This review covers a nanobody, a single-domain antibody fragment, modelled against RsmH from Desulfovibrio, the enzyme that methylates the N4 position of cytosine 1402 in 16S rRNA. The sequence used may be only one domain of it. Residues are numbered sequentially along each chain as shown, not by an antibody scheme.

Target sequence: RFEEAIGDVGWGKVDAVLLDIGVSSLQLDEAERGFSFYGDGPLDMRMDQHSGAPSAWHWVNRESFDRLKECIATLGEEPQAGRIARAIVDARQKNPIDTTAQLAALVEKAYPPAWRAKARRHPATRTFQALRMAVNDELGELRRFLDAILGRLSLGGRLAVISFHSLEDRMVKQTMRYWAEGCRCPRHVPVCVCHHVPEVEILYKKPVQADDDELAVNPRASSAKLRAVEKIAEAVS

Starting binder: QVQLVESGGGLVQAGGSLRLSCAASGSELIFFPTGWYRQAPGKQRELVAAIAVAGNTNYADSVKGRFTLSRDNAKNTVYLQMNSLKPEDTAVYYCNVKIRRDYWGQGTQVTVSS

Here is the predicted structure of the unmutated complex.
Amino acid sequence: RFEEAIGDVGWGKVDAVLLDIGVSSLQLDEAERGFSFYGDGPLDMRMDQHSGAPSAWHWVNRESFDRLKECIATLGEEPQAGRIARAIVDARQKNPIDTTAQLAALVEKAYPPAWRAKARRHPATRTFQALRMAVNDELGELRRFLDAILGRLSLGGRLAVISFHSLEDRMVKQTMRYWAEGCRCPRHVPVCVCHHVPEVEILYKKPVQADDDELAVNPRASSAKLRAVEKIAEAVS
Amino acid sequence: QVQLVESGGGLVQAGGSLRLSCAASGSELIFFPTGWYRQAPGKQRELVAAIAVAGNTNYADSVKGRFTLSRDNAKNTVYLQMNSLKPEDTAVYYCNVKIRRDYWGQGTQVTVSS
């Protein structure tokens, strides 16, 4: 954990931080950990397989229809979440869904043929992303990091964040926009009484994305977005 | 930028139910801890229920089993279903979102008559 690592080395403040949110290519390709549906493996998806936390198997076989549907819809941003959750719940009542290939096939079959014909990615991609994010509490981890990091930066220090999913990018964007806000008084107040000043300067108005040369070397870069800020003031409560 | 609008308060007899709503704009609630607080006259504002970014809920001991917090991410709205209301639940209820510091709605009055 980032905070644990800083504490362990005794650092008080830092001048630069780069956070790469994406799961590493090694972890994504480890079928035995359940992150990839191109190679069959157990339904796990835990970054720490020994954590004792609920695995993807638990989500798929034990969670309620409503929680599963909400997970797939919200974390995966999956338009077909209802159909997919229904298919999973119906299938698991006959036999448990134990492997990534079983789940991927089930999700693909649940997709309407017209949607499959138009898909730019495998039909199961969003469902697997949703489960990975839920199993690892990825939004919660990112929230905790963002809440802590600004206090750990020195004045003039910089934070850069690379995200690979629109949901994580939006969370980073909204957090940085909040840090960069000045006056926070209600719009109807004629004279500022809060006296809040921006804590950061946003270094790029638009997120930085991969160019064609980078895409040729690393296809994952097509979804990557970089956002960065510089700390310009300490917070005033 | 962030605005929270509460609704659903009112007068209800003991044992009754109310559902409070908090519609948010200017931020997506899924990205920030969100919750309900209440303040009775002459008392400190106290936490009633909170929902973490991951969706886990947390309740004050005094309301466990009676109150249910939920979030509708598509409507950017958080709800508090209050069942088996008691006179001691009488308070102004405030929606809260925590974005480094707390943002509050205007409050909605809940009055439980005996």
């Amino acid at each position: 954990r980032f905070e644990e690592a800083i504490g362990d080395v005794g650092w008080g403040k830092v001048d630069a931080v780069l956070l790469d949110i994406g799961v590493s290519s090694l972890q994504l390709d480890e079928a035995e950990r359940g992150f990839s549906f191109y190679g069959d493996g157990p339904l796990d998806m835990r970054m720490d397989q020994h954590s004792g936390a609920p695995s993807a198997w638990h989500w798929v076989n034990r969670e309620s229809f409503d929680r599963l549907k909400e997970c797939i819809a919200t974390l995966g941003e999956e338009p077909q979440a209802g159909r997919i959750a229904r298919a999973i719940v119906d299938a698991r009542q006959k036999n448990p869904i134990d492997t990534t290939a079983q789940l991927a096939a089930l999700v693909e079959k649940a997709y309407p043929p017209a949607w499959r014909a138009k898909a730019r990615r495998h039909p199961a991609t969003r469902t697997f992303q949703a489960l990975r994010m839920a199993v690892n509490d990825e939004l919660g981890e990112l929230r905790r990091f963002l809440d802590a990091i600004l206090g750990r930066l020195s004045l003039g220090g910089r934070l850069a964040v690379i995200s690979f999913h629109s949901l994580e990018d939006r969370m980073v964007k909204q957090t940085m926009r909040y840090w960069a806000e000045g006056c926070r008084c209600p719009r109807h107040v004629p004279v500022c009484v809060c006296h809040h000043v921006p804590e950061v300067e946003i270094l790029y108005k638009k997120p930085v994305q991969a160019d064609d040369d980078e895409l040729a070397v690393n296809p994952r870069a097509s979804s990557a977005k970089l956002r960065a800020v510089e700390k310009i003031a300490e917070a005033v409560s | 930028q962030v605005q929270l609008v509460e609704s659903g308060g009112g007068l209800v007899q003991a044992g009754g139910s109310l559902r409070l709503s908090c519609a948010a704009s200017g931020s997506e609630l899924i990205f920030f801890p969100t919750g309900w607080y209440r303040q009775a006259p002459g008392k400190q504002r106290e936490l009633v229920a909170a929902i973490a970014v991951a969706g886990n809920t947390n309740y004050a001991d005094s309301v466990k089993g009676r109150f249910t917090l939920s979030r509708d991410n598509a409507k950017n709205t958080v709800y508090l279903q209050m069942n088996s209301l008691k006179p001691e639940d009488t308070a102004v209820y405030y929606c809260n979102v925590k974005i480094r510091r707390d943002y509050w709605g205007q409050g909605t009055q809940v009055t439980v008559s005996s």

Nothing described here was made or tested in a laboratory; the structures and the binding effects are all computed.

In the starting model, the binder sat on a largely helical face of the target with all three CDRs. In CDR1, E28 formed a salt bridge with target R170 and hydrogen-bonded to target Q174, while F31 lay against L167, R170, M171 and Q174. I30 rested on T74 and L139, and F32 on R143. In CDR2, V53 touched L139, G140 and R143. In CDR3, R100 paired with E199, Y103 lay against Y178, and R101 sat near R184, a residue of like charge. Framework residue N73 added a hydrogen bond to E70. This was the first template, the design each edit was judged against until a better one replaced it.

### Variant 1: V53->Y and R100->G

Consider V53->Y in CDR2 with R100->G in CDR3, which together were predicted to worsen binding. Y53 kept its contacts with target G140 and R143 but lost L139. At position 100, the salt bridge with E199 disappeared and glycine made only slight contact with Y178. A new hydrogen bond from N56 to R67 did not make up the difference. Losing a charged partner for E199 probably hurt, though the pair leaves each edit's share unknown. The template stayed as it was.

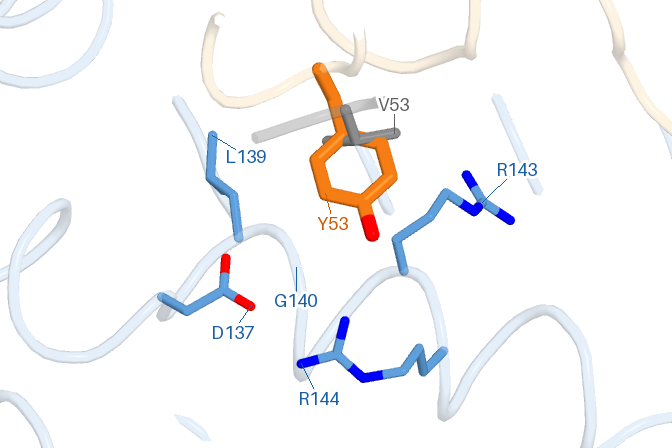
V53->Y in CDR2, with target residues D137, L139, G140, R143 and R144; old side chain gray, new one orange, target blue. Only one of the repeated predictions is pictured each time, with dashes for its possible hydrogen bonds; the text goes by what most predictions agree on, which may be fewer bonds.

### Variant 2: F31->D and Y103->W

Predicted binding with F31->D in CDR1 and Y103->W in CDR3 worsened greatly. The model no longer settled on a reliable arrangement, so there were no new contacts to compare. In the template, F31 lay among L167, R170, M171 and Q174, and Y103 lay against Y178. A small, charged aspartate is a plausible misfit where an aromatic ring had been resting partly on nonpolar side chains. Neither edit was kept.

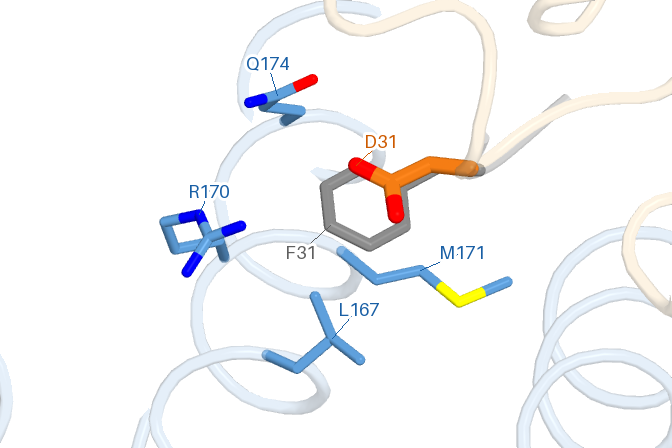
F31->D laid onto the earlier design's pose, with target residues L167, R170, M171 and Q174.

### Variant 3: Y103->W

According to the prediction, the Y103->W variant bound the target about as well as the template. W103 still lay against target Y178, as Y103 had, which suggests that either aromatic ring can serve there. Around it, Q1 gained a hydrogen bond to the backbone of C185, and R101 was no longer close to R184. Because this edit alone was nearly neutral, F31->D becomes the likelier source of the previous variant's loss. The template kept Y103.

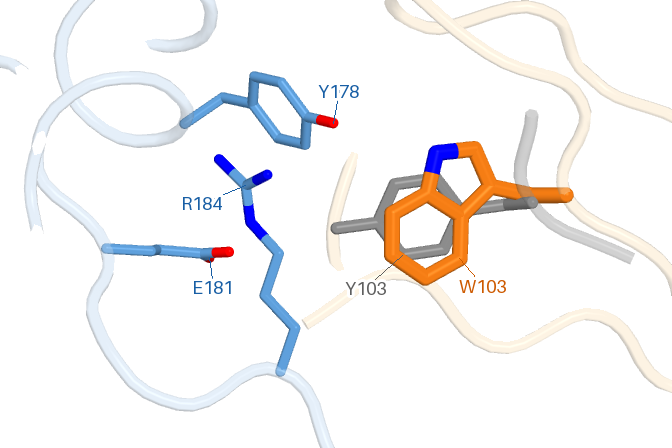
Y103->W in CDR3, with target residues Y178, E181 and R184.

### Variant 4: F31->L and A54->L

The binder was changed by F31->L in CDR1 and A54->L in CDR2. What followed for predicted binding was impairment. L31 kept L167, R170 and M171 but lost Q174 and the backbone hydrogen bond to R143. L54 gained contacts with L75, A134 and D137, where alanine had only grazed D137. Meanwhile I30 and V53 each lost a contact, as did the backbone of I99. Leucine is nonpolar but has no aromatic ring, which may be why it replaced phenylalanine poorly; the effect of A54->L cannot be separated. Both edits were dropped.

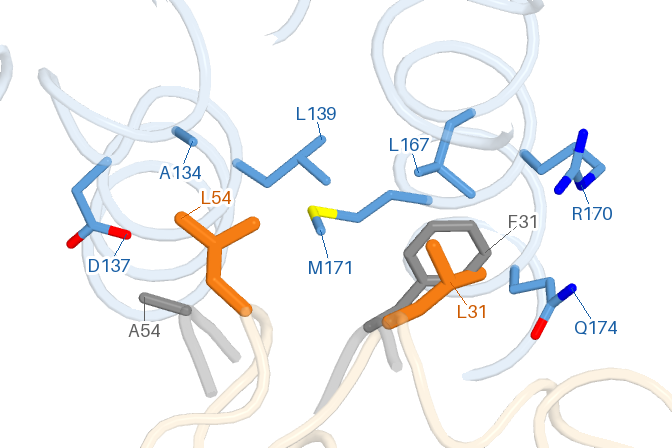
F31->L and A54->L, with target residues A134, D137, L139, L167, R170, M171 and Q174.

### Variant 5: I30->L and F31->H

According to the structural model, I30->L with F31->H, neighbors in CDR1, greatly decreased binding to the target. No dependable pose emerged, so the fate of the old contacts is unknown: I30 with T74 and L139, F31 with its four-residue site. Histidine is aromatic but more polar than phenylalanine, a possible reason for the loss, although I30->L may have contributed. The template was unchanged.

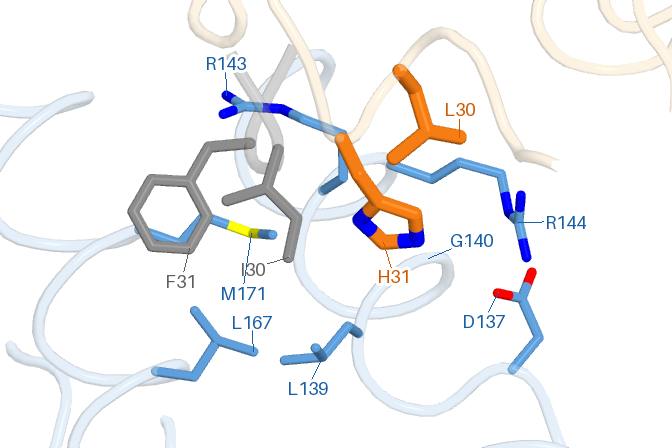
I30->L and F31->H, with target residues D137, L139, G140, R143, R144, L167 and M171.

### Variant 6: E28->Q and F31->E

Consider E28->Q with F31->E, both in CDR1, which were predicted to worsen binding severely. Again the model gave no trustworthy interface. E28 had held R170 through a salt bridge, and glutamine, being neutral, cannot form one. Glutamate at 31 put a charge where a nonpolar ring had been. Either change could plausibly have done harm, and this variant does not separate them. The next one also started from the unchanged template.

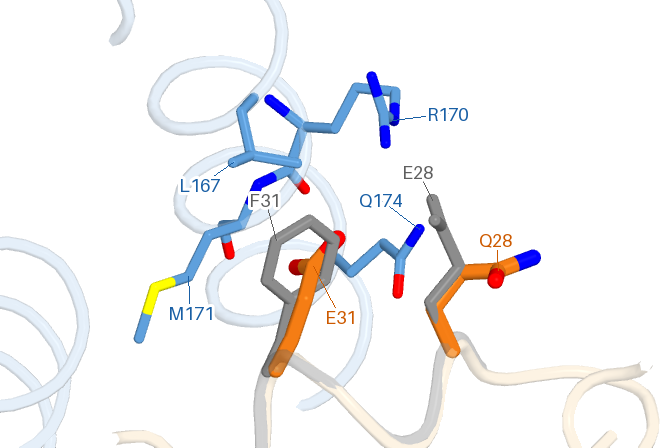
E28->Q and F31->E laid onto the earlier design's pose, with target residues L167, R170, M171 and Q174.

### Variant 7: E28->D and F31->I

Predicted binding with E28->D and F31->I in CDR1 worsened greatly. The pose was too uncertain to show whether D28 still reached R170 and Q174 or what I31 touched. Aspartate keeps the negative charge of glutamate on a shorter side chain. Isoleucine is nonpolar but lacks a ring, so greasiness alone may not satisfy position 31. The pair was not carried forward.

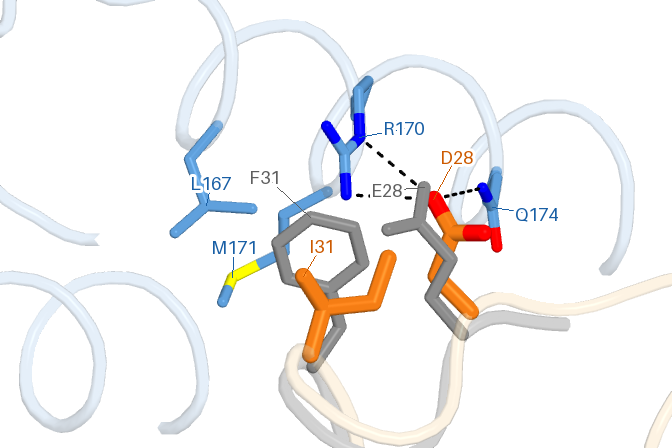
E28->D and F31->I, with target residues L167, R170, M171 and Q174.

### Variant 8: F31->Y and R101->S

According to the prediction, the variant with F31->Y in CDR1 and R101->S in CDR3 bound the target far worse than the template. It, too, lacked a well-defined pose. Tyrosine keeps the ring but adds a polar hydroxyl, which may not suit the site around L167 and M171. Serine removed the positive charge near target R184, which on its own would not be expected to hurt. The cause remains unproven, and F31 and R101 stayed.

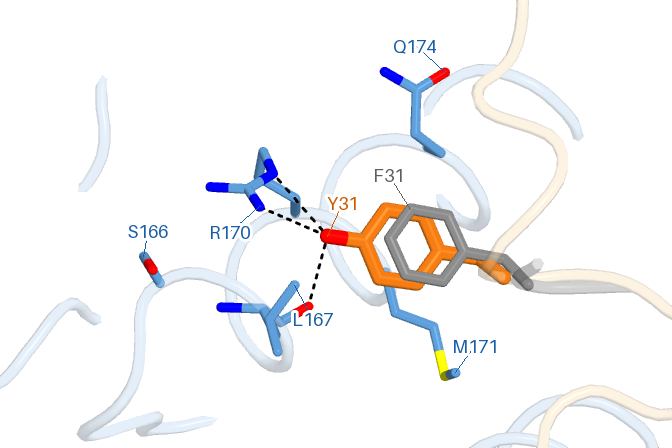
F31->Y in CDR1, with target residues S166, L167, R170, M171 and Q174.

### Variant 9: V53->W

The binder was changed by V53->W alone, in CDR2. What followed for predicted binding was severe impairment. Valine had fitted against L139, G140 and R143; with tryptophan, the model found no arrangement it could support. The likely reason is size, since tryptophan is far bulkier than valine. V53 remained in the template.

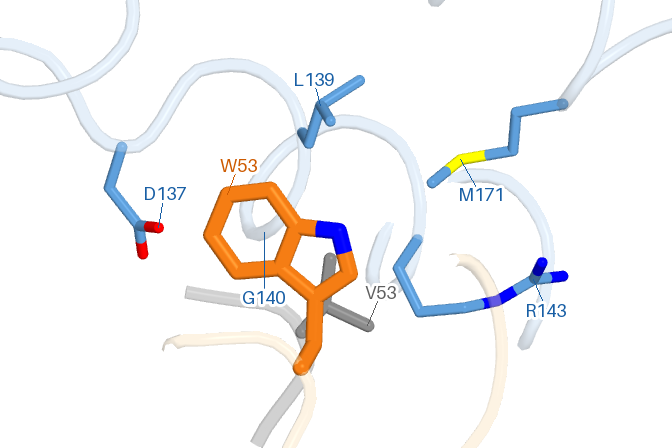
V53->W in CDR2, with target residues D137, L139, G140, R143 and M171.

### Variant 10: E28->D and A54->S

According to the structural model, E28->D in CDR1 with A54->S in CDR2 increased binding to the target. D28 kept everything E28 had done: the salt bridge with R170, the side-chain and backbone hydrogen bonds to Q174, and the packing against it. S54, like A54, only brushed D137. The contacts therefore do not explain the gain, and the two edits cannot be ranked. Both entered the template.

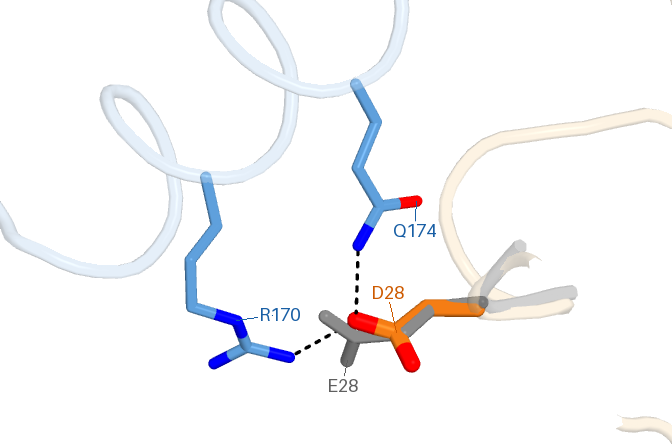
E28->D in CDR1, with target residues R170 and Q174.

### Variant 11: A52->S and T57->I

Consider A52->S with T57->I, both in CDR2, which were predicted to improve binding further. Neither position had a steady target contact before or after. The one recorded gain was nearby, where S54 now hydrogen-bonded to target D137. The edits may have acted indirectly through the loop, but the contacts cannot show that. The template now carried S52 and I57 as well as D28 and S54.

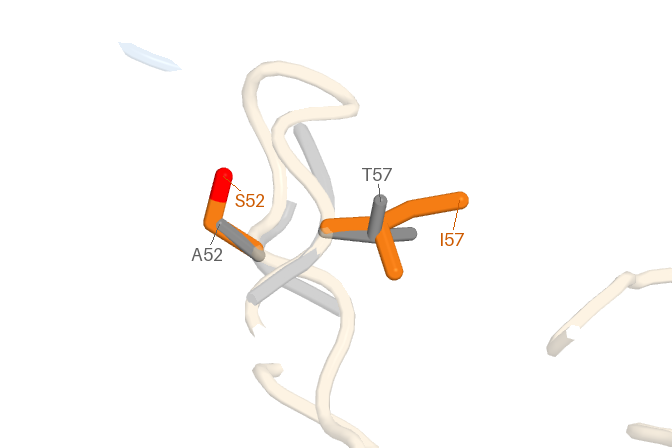
A52->S and T57->I in CDR2, with no target residue close enough to be drawn.

### Variant 12: R101->Y

Predicted binding with R101->Y in CDR3 improved. R101 had sat near R184, positive beside positive. Y101 instead packed against R184 and H196 and hydrogen-bonded to E199. Next to it, R100 gained packing with L150 and E199, and the backbone of D102 gained a hydrogen bond to R184. Replacing a like charge with a neutral aromatic that can also hydrogen-bond probably suited this patch. Y101 joined the template.

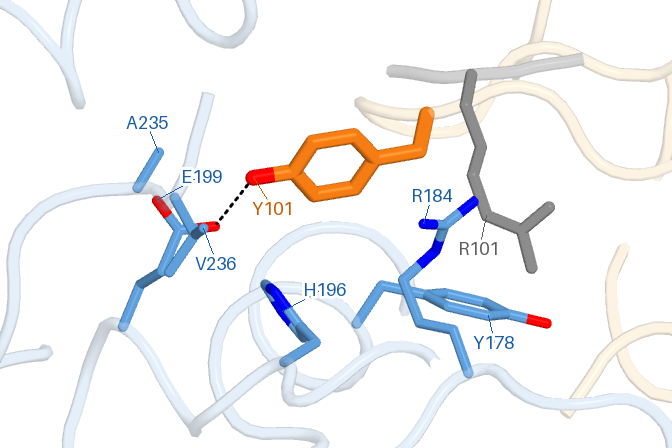
R101->Y in CDR3, with target residues Y178, R184, H196, E199, A235 and V236.

### Variant 13: F32->R and Y103->H

According to the prediction, the variant with F32->R in CDR1 and Y103->H in CDR3 bound the target far worse than the template. R32 gained a salt bridge with D147 but sat close to R143, another positive charge, and lost Q174. H103 had no steady contact in place of the packing on Y178. Hydrogen bonds from V2, G26 and S27 also vanished. Like charges at R143 may have contributed, but the edits were not tested apart. F32 and Y103 stayed.

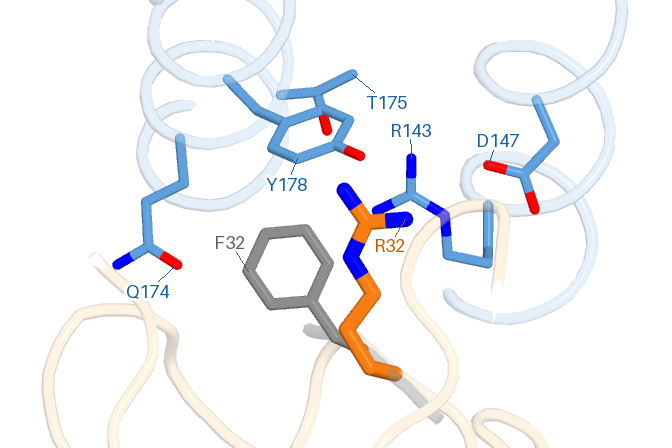
F32->R in CDR1, with target residues R143, D147, Q174, T175 and Y178.

### Variant 14: I30->Y and F32->Y

The binder was changed by I30->Y and F32->Y in CDR1. What followed for predicted binding was impairment. Y30 actually touched more of the target, adding E70 and L75 to T74 and L139, and framework R71 gained a salt bridge with E70. Against that, Y32 lost Q174, and the hydrogen bonds of V2 to Y178 and of G26 and S27 to R177 were gone. The added bulk may have shifted the loop at the cost of those bonds. The template did not change.

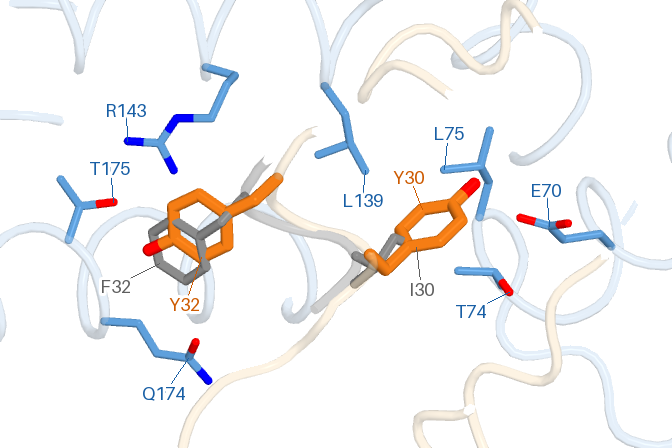
I30->Y and F32->Y, with target residues E70, T74, L75, L139, R143, Q174 and T175.

### Variant 15: Y101->D

According to the structural model, Y101->D in CDR3 decreased binding to the target. D101 lost the packing on R184 and H196 and the hydrogen bond to E199, keeping only a faint contact with Y178. S27 and V2 also lost hydrogen bonds, while N73, I99 and R100 gained some contacts. Aspartate is smaller, has no ring and carries the same charge as E199, so it was probably a poor substitute. Y101 was retained.

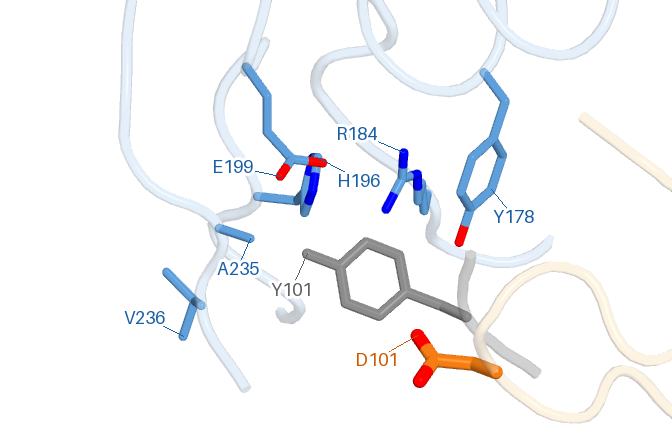
Y101->D in CDR3, with target residues Y178, R184, H196, E199, A235 and V236.

### The design that stood at the end

The best design was variant 12, carrying E28->D, A52->S, A54->S, T57->I and R101->Y. It was predicted to bind far better than the starting design, with a confidently modelled interface.

Final binder: QVQLVESGGGLVQAGGSLRLSCAASGSDLIFFPTGWYRQAPGKQRELVAAISVSGNINYADSVKGRFTLSRDNAKNTVYLQMNSLKPEDTAVYYCNVKIRYDYWGQGTQVTVSS

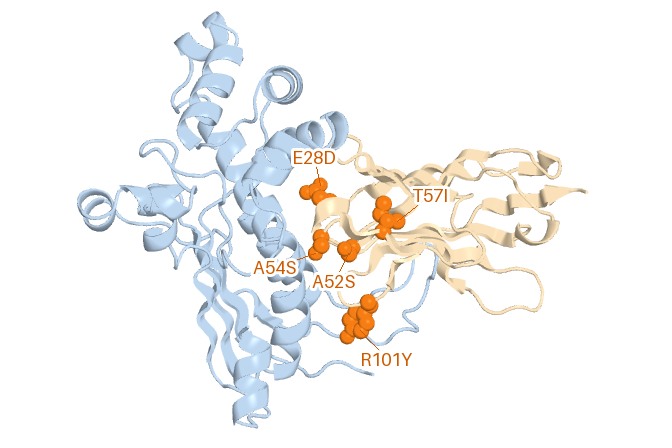
The whole final complex, target pale blue and binder pale orange, with the side chains that differ from the start as orange spheres.

### What this target wants from a binder

The predictions favor keeping phenylalanine at 31, against L167, R170, M171 and Q174. All six replacements there scored worse, whether charged, polar, aliphatic or aromatic, though each came with a second edit. Position 28 should carry a negative charge for R170; aspartate held that contact, while the neutral glutamine was tried only in a failed pair. Position 53 favors a small nonpolar side chain: tryptophan alone was severely harmful, and tyrosine was worse in a pair.

In CDR3, position 101 favors tyrosine over both arginine and aspartate, beside R184, H196 and E199. An arginine at 100 looks worth keeping for E199, and an aromatic at 103 for Y178, where tyrosine and tryptophan were about equal. At 30 and 32, the original isoleucine and phenylalanine remain the safer choices, on evidence from paired edits only. Serines at 52 and 54 and isoleucine at 57 came with gains, but their separate contributions are unresolved. Above all, the predictions advise against placing positive charge near R143 or R184, and against trading a well-fitted side chain for a larger one just to gain contacts.